Engineer: The target is a eukaryotic peptidylprolyl isomerase, a type of enzyme that speeds cis-trans isomerization of bonds preceding proline. The binder is a 70-residue minibinder.

Target: MAAKFTKTVLEAGSGPLPQAKQFVTVAADLYLAEGNVGIWSTHKPSGFLFPANKPNPFTYQAGVGSVVPGWEEGVASMQVGEKARLQIPWQYAYGASGNPGFKIPPKADLIFEITVLSVK

Starting binder: DEEEDIRLMTRATDVMRRLRDVRRAAAAAGGPSPAQRRRIRELKRELERIIELNPEMRENVEIVMNLMGD

Predicted starting complex, target first:
Amino acid sequence: MAAKFTKTVLEAGSGPLPQAKQFVTVAADLYLAEGNVGIWSTHKPSGFLFPANKPNPFTYQAGVGSVVPGWEEGVASMQVGEKARLQIPWQYAYGASGNPGFKIPPKADLIFEITVLSVK
Amino acid sequence: DEEEDIRLMTRATDVMRRLRDVRRAAAAAGGPSPAQRRRIRELKRELERIIELNPEMRENVEIVMNLMGD
Repeated sequence: MAAKFTKTVLEAGSGPLPQAKQFVTVAADLYLAEGNVGIWSTHKPSGFLFPANKPNPFTYQAGVGSVVPGWEEGVASMQVGEKARLQIPWQYAYGASGNPGFKIPPKADLIFEITVLSVK
Repeated sequence: DEEEDIRLMTRATDVMRRLRDVRRAAAAAGGPSPAQRRRIRELKRELERIIELNPEMRENVEIVMNLMGD
């Protein structure tokens, strides 16, 4: 079975790993791997790529399908405080359908740069 | 309080997953049936009621819905 993600640690963490059903708060930047095209960011105000104008951390429930499989598994490997780059093959992202809402085309590999800020 | 926020976010996540599932089934069938349209409306109303209990969660819910995709 092919890996759902490839992780490069950018900054070490020291806290616990997120567990299923916990709420995880992250800072994130999402790119299409081809061309390194920015798609979504918790750091940037609304504008060119993202209409939201609040660079806020994002919170979701882990382990229940809130995010794509590569993201889910990648973050499950990250300690609180850790920053990492996750390279996610399209099969474990938005697949052959893509995500038209984010203008992610079919079969797009993704790059997430994620910092795990907290769990609760 | 924090336990109430966790409870509301859990309920909202459940509703969002169910909404995604109904929408995916409808798209696979070429569009929603009348029963699926009623179900979608009911789930949207339930989600709105949850957000009304803690309006601060609205933006986060919208982000999760976008990231789940269709």

What is the site like?

Analyst: It is rich in aromatic rings and exposed backbone. The binder's third helix lies against target Trp40, Phe58, Trp71 and Phe102, while its first helix covers target Phe23 and the loop holding Val64 and Gly65. All structures and binding effects here are computed predictions, with no experimental measurement behind them.

Engineer: The first trial is p.Asn60Thr, in the third helix. What happens?

Analyst: Predicted affinity decreases. Binder Asn60 rests against target Phe58 and Thr59 and hydrogen bonds to the Thr59 backbone. Threonine only grazes them, probably because its hydroxyl has less reach than the amide. Binder Arg17 also loses hold of target Val64, and new contacts with target Ser66 and Val67 do not compensate.

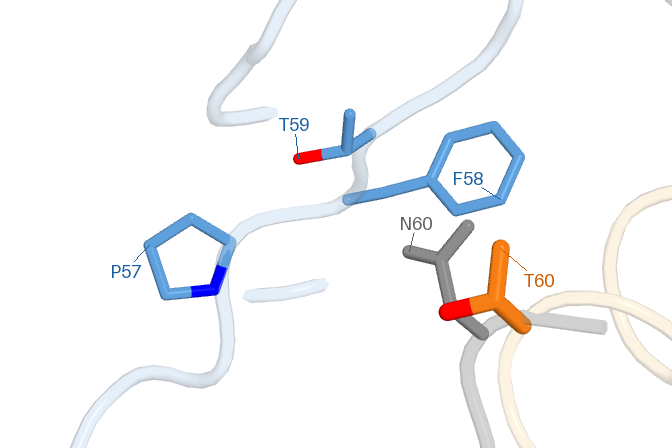
Binder p.Asn60Thr beside target Pro57, Phe58 and Thr59, with the old side chain gray, the new one orange and target residues blue. Each close-up shows one of several predicted models, with close polar atoms joined by dashes; the text counts only contacts that most of the models share.

Engineer: What about p.Thr10Trp, in the first helix?

Analyst: The modelled interaction gets weaker. Threonine skims target Phe23 and Gln61, whereas tryptophan presses against both and reaches Lys21. However, binder Ile6 loses its contact with Phe23, so the large ring may displace existing packing.

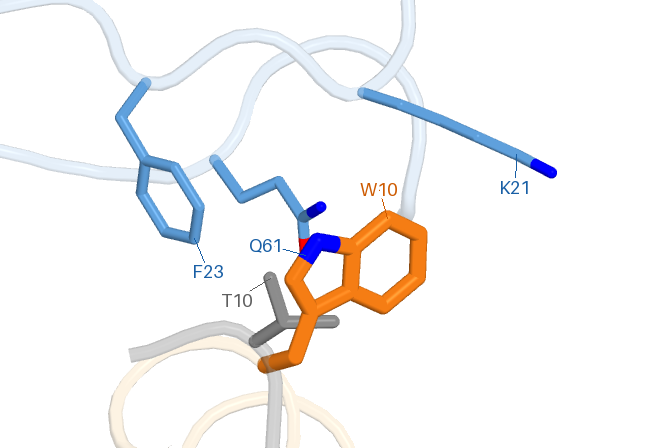
Binder p.Thr10Trp with target Lys21, Phe23 and Gln61.

Engineer: And next door, p.Met9Phe?

Analyst: It is predicted to be deleterious. Phenylalanine keeps methionine's contact with target Phe23 and adds Thr59, so the contacts offer no clear reason. A flexible chain may simply fit better than a rigid ring.

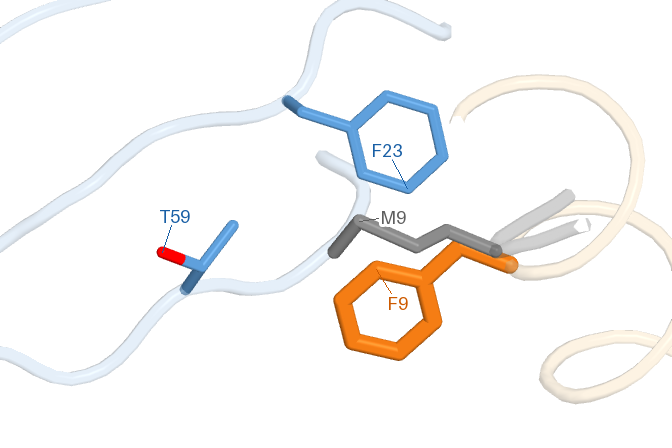
Binder p.Met9Phe with target Phe23 and Thr59.

Engineer: How do p.Asn60His and p.Leu67Phe fare together?

Analyst: The pair is expected to hurt, and the binder cannot be placed reliably. In the starting design, Asn60 bonds to the target's Thr59 backbone and Leu67 nestles among target Trp40, Phe58, Trp71 and Phe102. Either new ring might disturb the fit, but this trial cannot separate them.

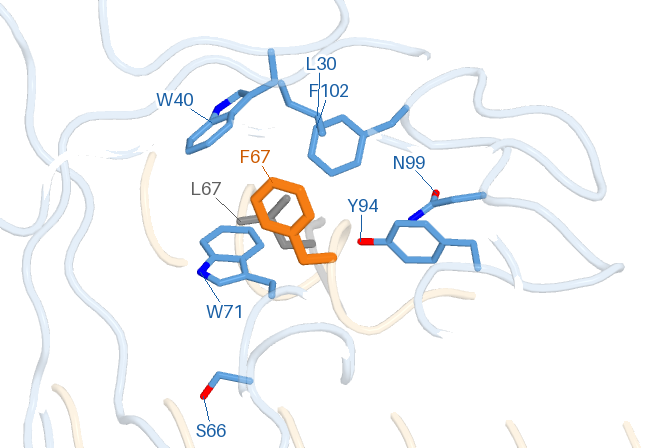
Binder p.Leu67Phe among target residues including Trp40, Trp71, Tyr94 and Phe102.

Engineer: What does p.Arg20Met do in the first helix?

Analyst: Predicted affinity falls. Arginine hydrogen bonds to the backbone of target Gly65, while methionine, which has no side-chain donor, finds no lasting contact. Binder Arg17 also stops leaning on target Val64, suggesting that Arg20 steadies this stretch.

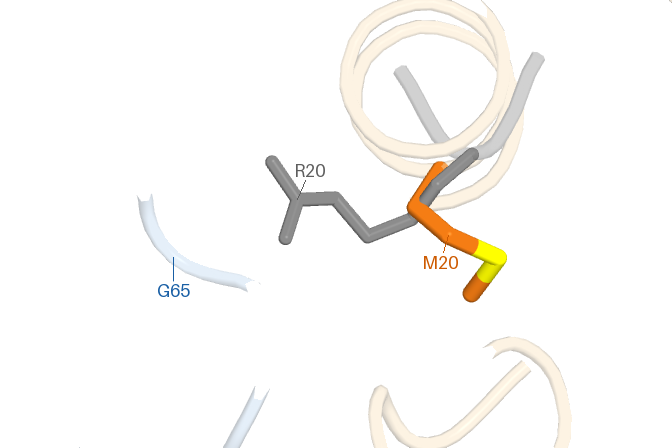
Binder p.Arg20Met near target Gly65.

Engineer: And p.Arg17Trp, a helical turn away?

Analyst: That mutation is predicted to be deleterious, with no dependable binding pose. Arginine both lies against target Val64 and bonds to its backbone. A broad, stiff indole plausibly cannot do both jobs.

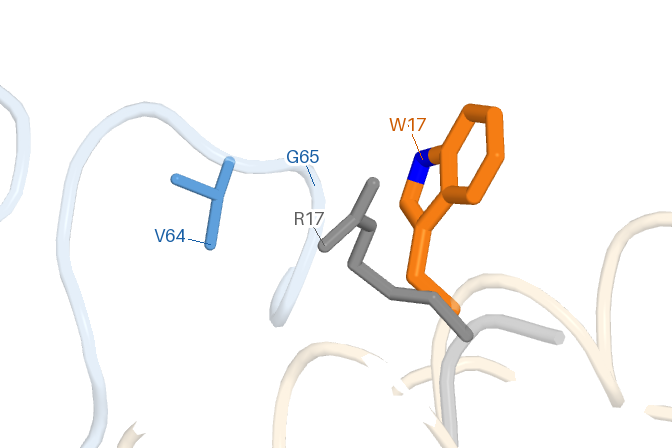
Binder p.Arg17Trp near target Val64 and Gly65.

Engineer: How about p.Asn66Lys, toward the end of the third helix?

Analyst: Predicted affinity increases, making this the current lead. The binder residue keeps its backbone hydrogen bond to target Asn99 and its contact with Phe102, and now touches Gly101 too. Lysine's longer chain seems to cover more of that loop.

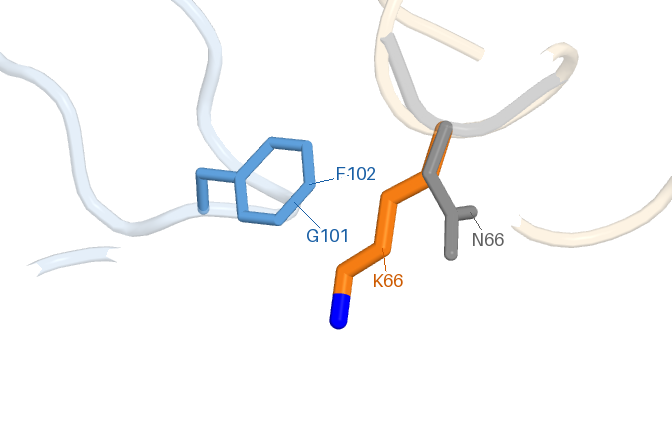
Binder p.Asn66Lys with target Gly101 and Phe102.

Engineer: With Lys66 in place, what comes of p.Ile50Leu plus p.Ile63Thr?

Analyst: The pair is predicted to be neutral, so neither is kept. Binder position 50, in the second helix, makes no consistent target contact with either side chain. Thr63 meets target Trp40 and Phe58 as isoleucine does, perhaps because it retains a branched shape and a methyl group.

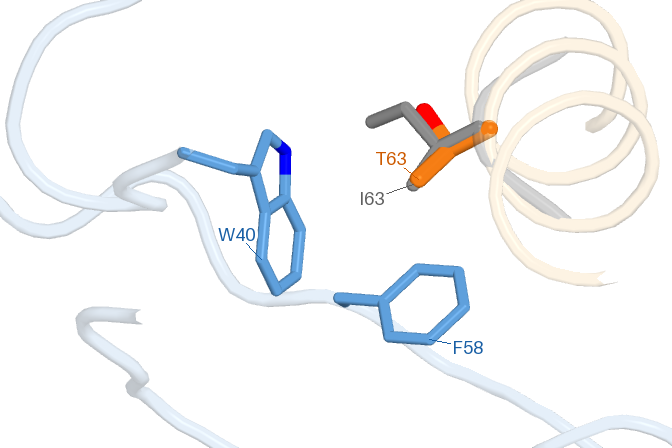
Binder p.Ile63Thr with target Trp40 and Phe58.

Engineer: Suppose p.Ile63Thr comes with p.Asn54Met instead?

Analyst: The modelled interaction gets stronger, and both join the current lead. Thr63 again meets target Trp40 and Phe58. Binder position 54, in a loop, stays off the target before and after, but binder Glu59 gains a hydrogen bond to target Asn56. Met54 might subtly reposition the third helix, although neither mutation is tested alone.

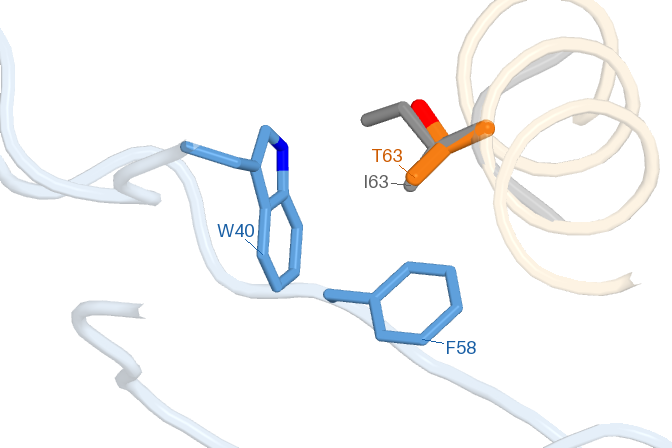
Binder p.Ile63Thr, from the variant with p.Asn54Met, beside target Trp40 and Phe58.

Engineer: What follows from p.Val64Ile and p.Gly69Ala in the binder?

Analyst: Predicted affinity is essentially unchanged, and the current lead stays. Ile64 keeps valine's contact with target Phe58 and extends to Tyr60. Binder position 69, just past the third helix, trades a faint touch on target Asn99 for one on Tyr94. The extra hydrocarbon brings no evident net gain.

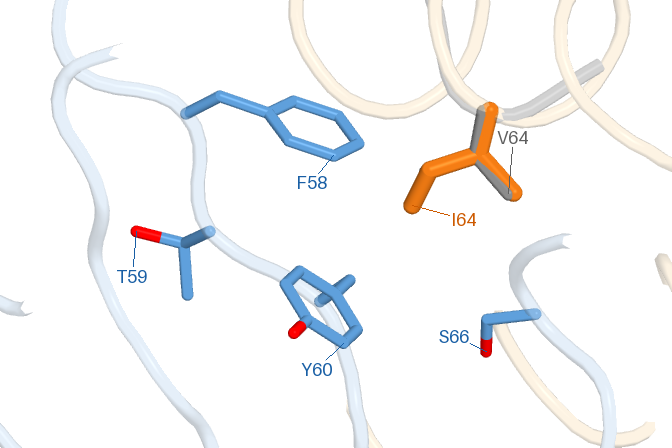
Binder p.Val64Ile with target Phe58, Thr59, Tyr60 and Ser66.

Engineer: And p.Val64Asn at that same binder position?

Analyst: It is expected to help, and Asn64 enters the current lead. Asparagine preserves the contact with target Phe58 and adds a hydrogen bond to the backbone of target Ser66. The likely advantage is that an amide can satisfy a polar group that valine and isoleucine cannot.

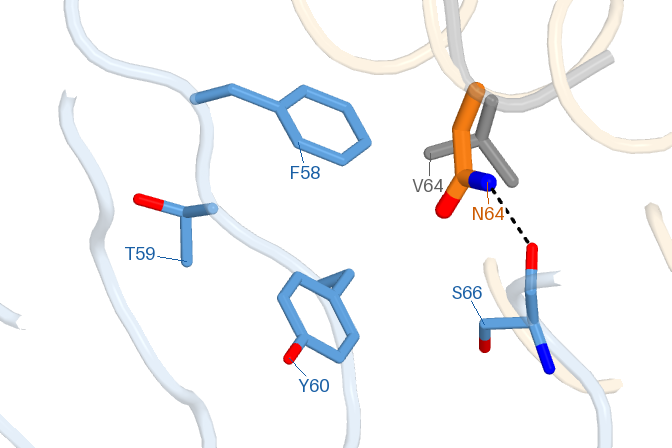
Binder p.Val64Asn with target Phe58, Thr59, Tyr60 and Ser66.

Engineer: What does p.Leu67Phe do by itself?

Analyst: The modelled interaction is about as strong, so leucine stays. Phenylalanine keeps the contacts with target Trp40, Phe58, Trp71 and Phe102 and the backbone bond to Tyr94, and also reaches Leu30. The pocket appears to have room for it. That casts suspicion on His60 in the earlier pair, though the binder has changed since then.

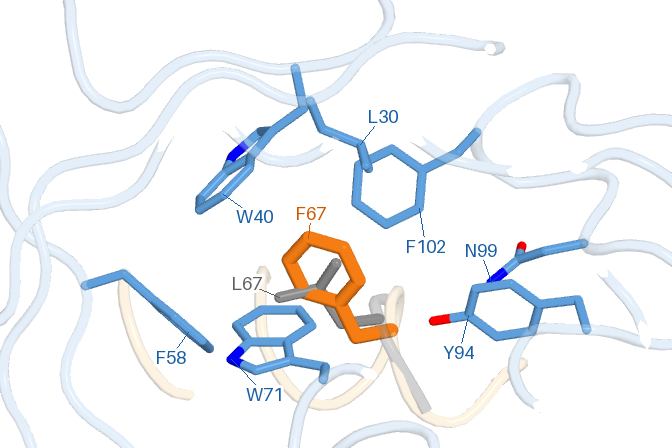
Binder p.Leu67Phe among target residues including Leu30, Trp40, Phe58, Trp71 and Phe102.

Engineer: What about p.Arg20Glu together with p.Asn64Asp?

Analyst: Predicted affinity decreases sharply, and the binder's placement becomes uncertain. Binder Arg20 and Asn64 bond to the backbone of target Gly65 and Ser66, respectively. Carboxylates cannot donate hydrogen bonds and may be repelled by backbone carbonyls. That is a plausible cause, but each mutation's share is unknown.

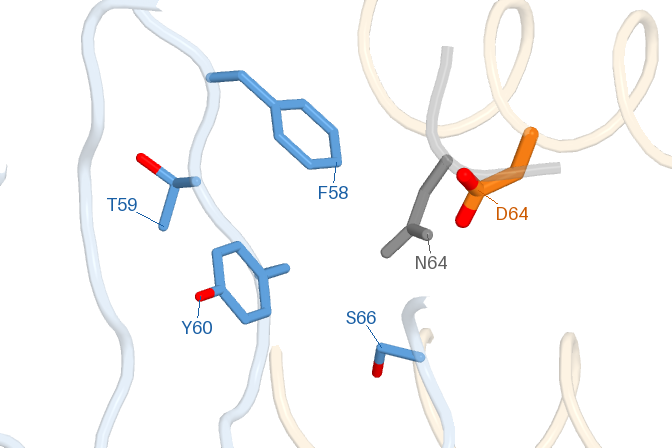
Binder p.Asn64Asp, overlaid on the earlier design's pose, with target Phe58, Thr59, Tyr60 and Ser66.

Engineer: How does p.Lys66Arg compare?

Analyst: It is predicted to be neutral, and lysine remains. In this comparison both residues bond through their backbone to target Asn99, hydrogen bond to the Gly101 backbone and touch Phe102. Arginine loses the snug fit against Gly101, but either long, basic chain seems to serve.

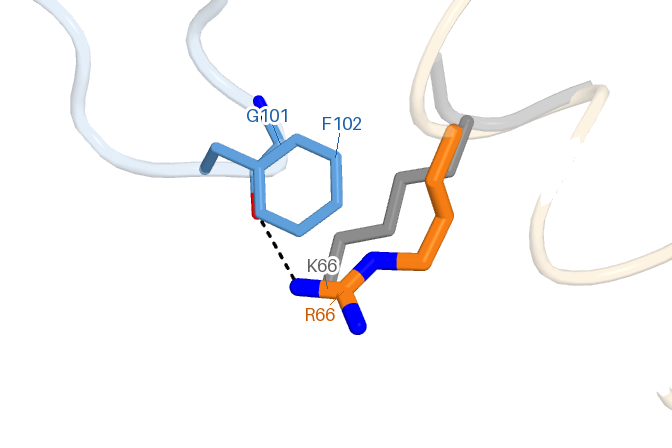
Binder p.Lys66Arg with target Gly101 and Phe102.

Engineer: Back in the first helix, what of p.Thr10Ser with p.Arg17Glu?

Analyst: Together they are expected to hurt. Ser10 touches target Phe23, as threonine does in the current lead. Glu17 still lies against target Val64 but lacks arginine's hydrogen bond to its backbone. That loss is the likelier cause, although serine's effect is not isolated.

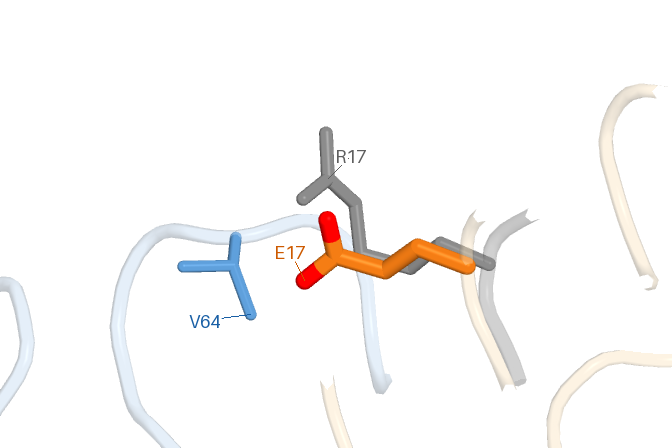
Binder p.Arg17Glu with target Val64.

Engineer: What is the effect of p.Glu59Gln, in the third helix?

Analyst: Predicted affinity hardly moves, so Glu59 is retained. Glutamate's hydrogen bond to target Asn56 gives way to a glancing contact. The bond therefore seems to be worth little, and probably does not account for the earlier gain with Met54 and Thr63.

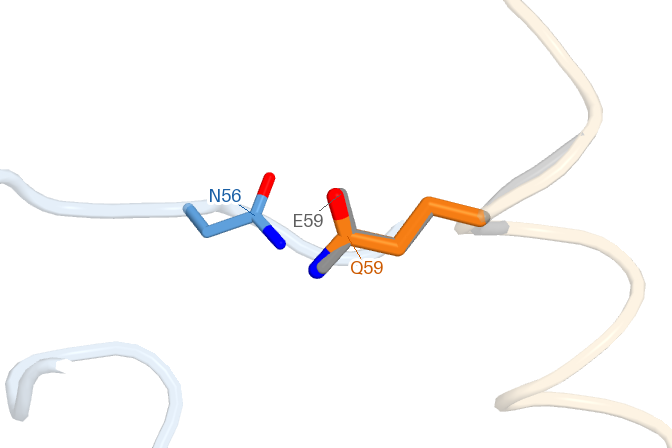
Binder p.Glu59Gln with target Asn56.

Engineer: And p.Ile6Val with p.Thr13Asp, both in the first helix?

Analyst: The modelled interaction weakens. Val6 keeps isoleucine's contact with target Phe23. Asp13 swaps threonine's contact with target Gln61 for a hydrogen bond to Ser66, while binder Asn64 loses its bond to the Ser66 backbone. Aspartate may disrupt a more useful interaction, though the smaller valine could contribute too.

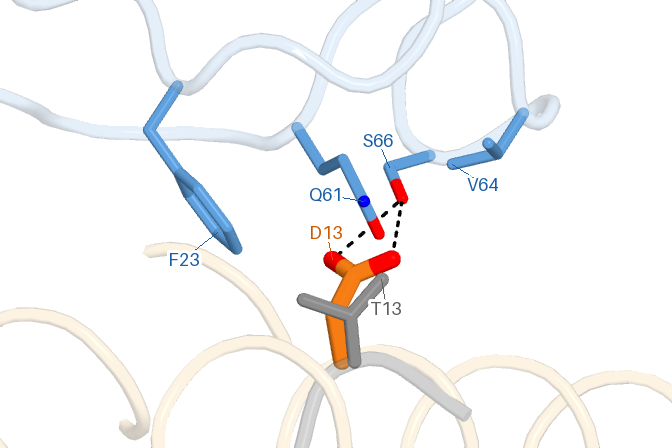
Binder p.Thr13Asp with target Phe23, Gln61, Val64 and Ser66.

Engineer: What happens with p.Asp1Ser and p.Asp70Gln, at the binder's two ends?

Analyst: The pair is predicted to be beneficial, and both pass into the current lead. Neither position has a persistent target contact before or after, so contacts do not explain it. Removing negative charge may matter, but that is conjecture.

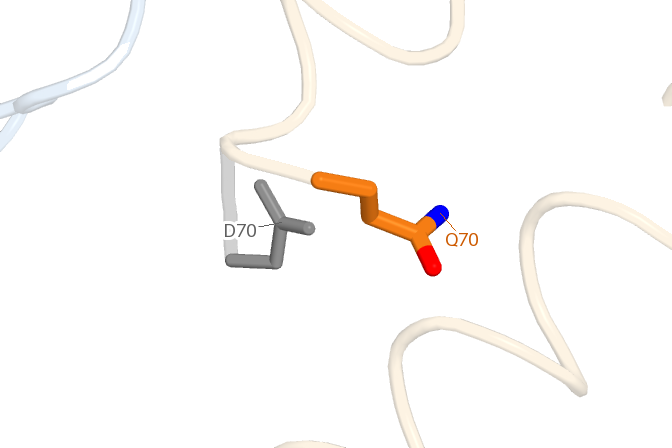
Binder p.Asp70Gln, with no target residue near enough to show.

Engineer: Which design comes out best overall?

Analyst: That one, carrying p.Asp1Ser, p.Asn54Met, p.Ile63Thr, p.Val64Asn, p.Asn66Lys and p.Asp70Gln. Its predicted affinity is far higher than the starting design's, and its interface is modelled with confidence.

Final binder: SEEEDIRLMTRATDVMRRLRDVRRAAAAAGGPSPAQRRRIRELKRELERIIELMPEMRENVETNMKLMGQ

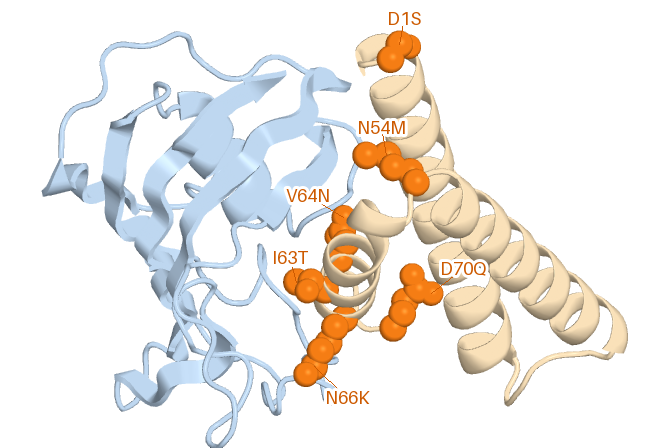
The whole final complex, with the target pale blue, the binder pale orange and side chains that differ from the start as orange spheres.

Engineer: So what does this target want from a binder?

Analyst: The predictions favor a hydrophobic anchor surrounded by hydrogen bonds to the target's backbone. Leucine or phenylalanine at binder position 67 fills the pocket of target Trp40, Phe58, Trp71 and Phe102, with threonine or isoleucine alongside at position 63. Binder Asn60 and Asn64 offer amides to the backbone of target Thr59 and Ser66, and binder Arg17 and Arg20 reach that of target Val64 and Gly65. Binder position 66 suits a long, basic side chain along target Gly101 and Phe102, while aliphatic Ile6 and Met9 on the binder cover target Phe23.

The predictions argue against aromatic rings at binder positions 9, 10 and 17, and against replacing Asn60 or either arginine. Acidic side chains facing the target's Val64 to Ser66 loop also look unfavorable, though that evidence comes entirely from paired mutations. Extra contact alone is not expected to help, especially when it costs an existing hydrogen bond to the target's backbone.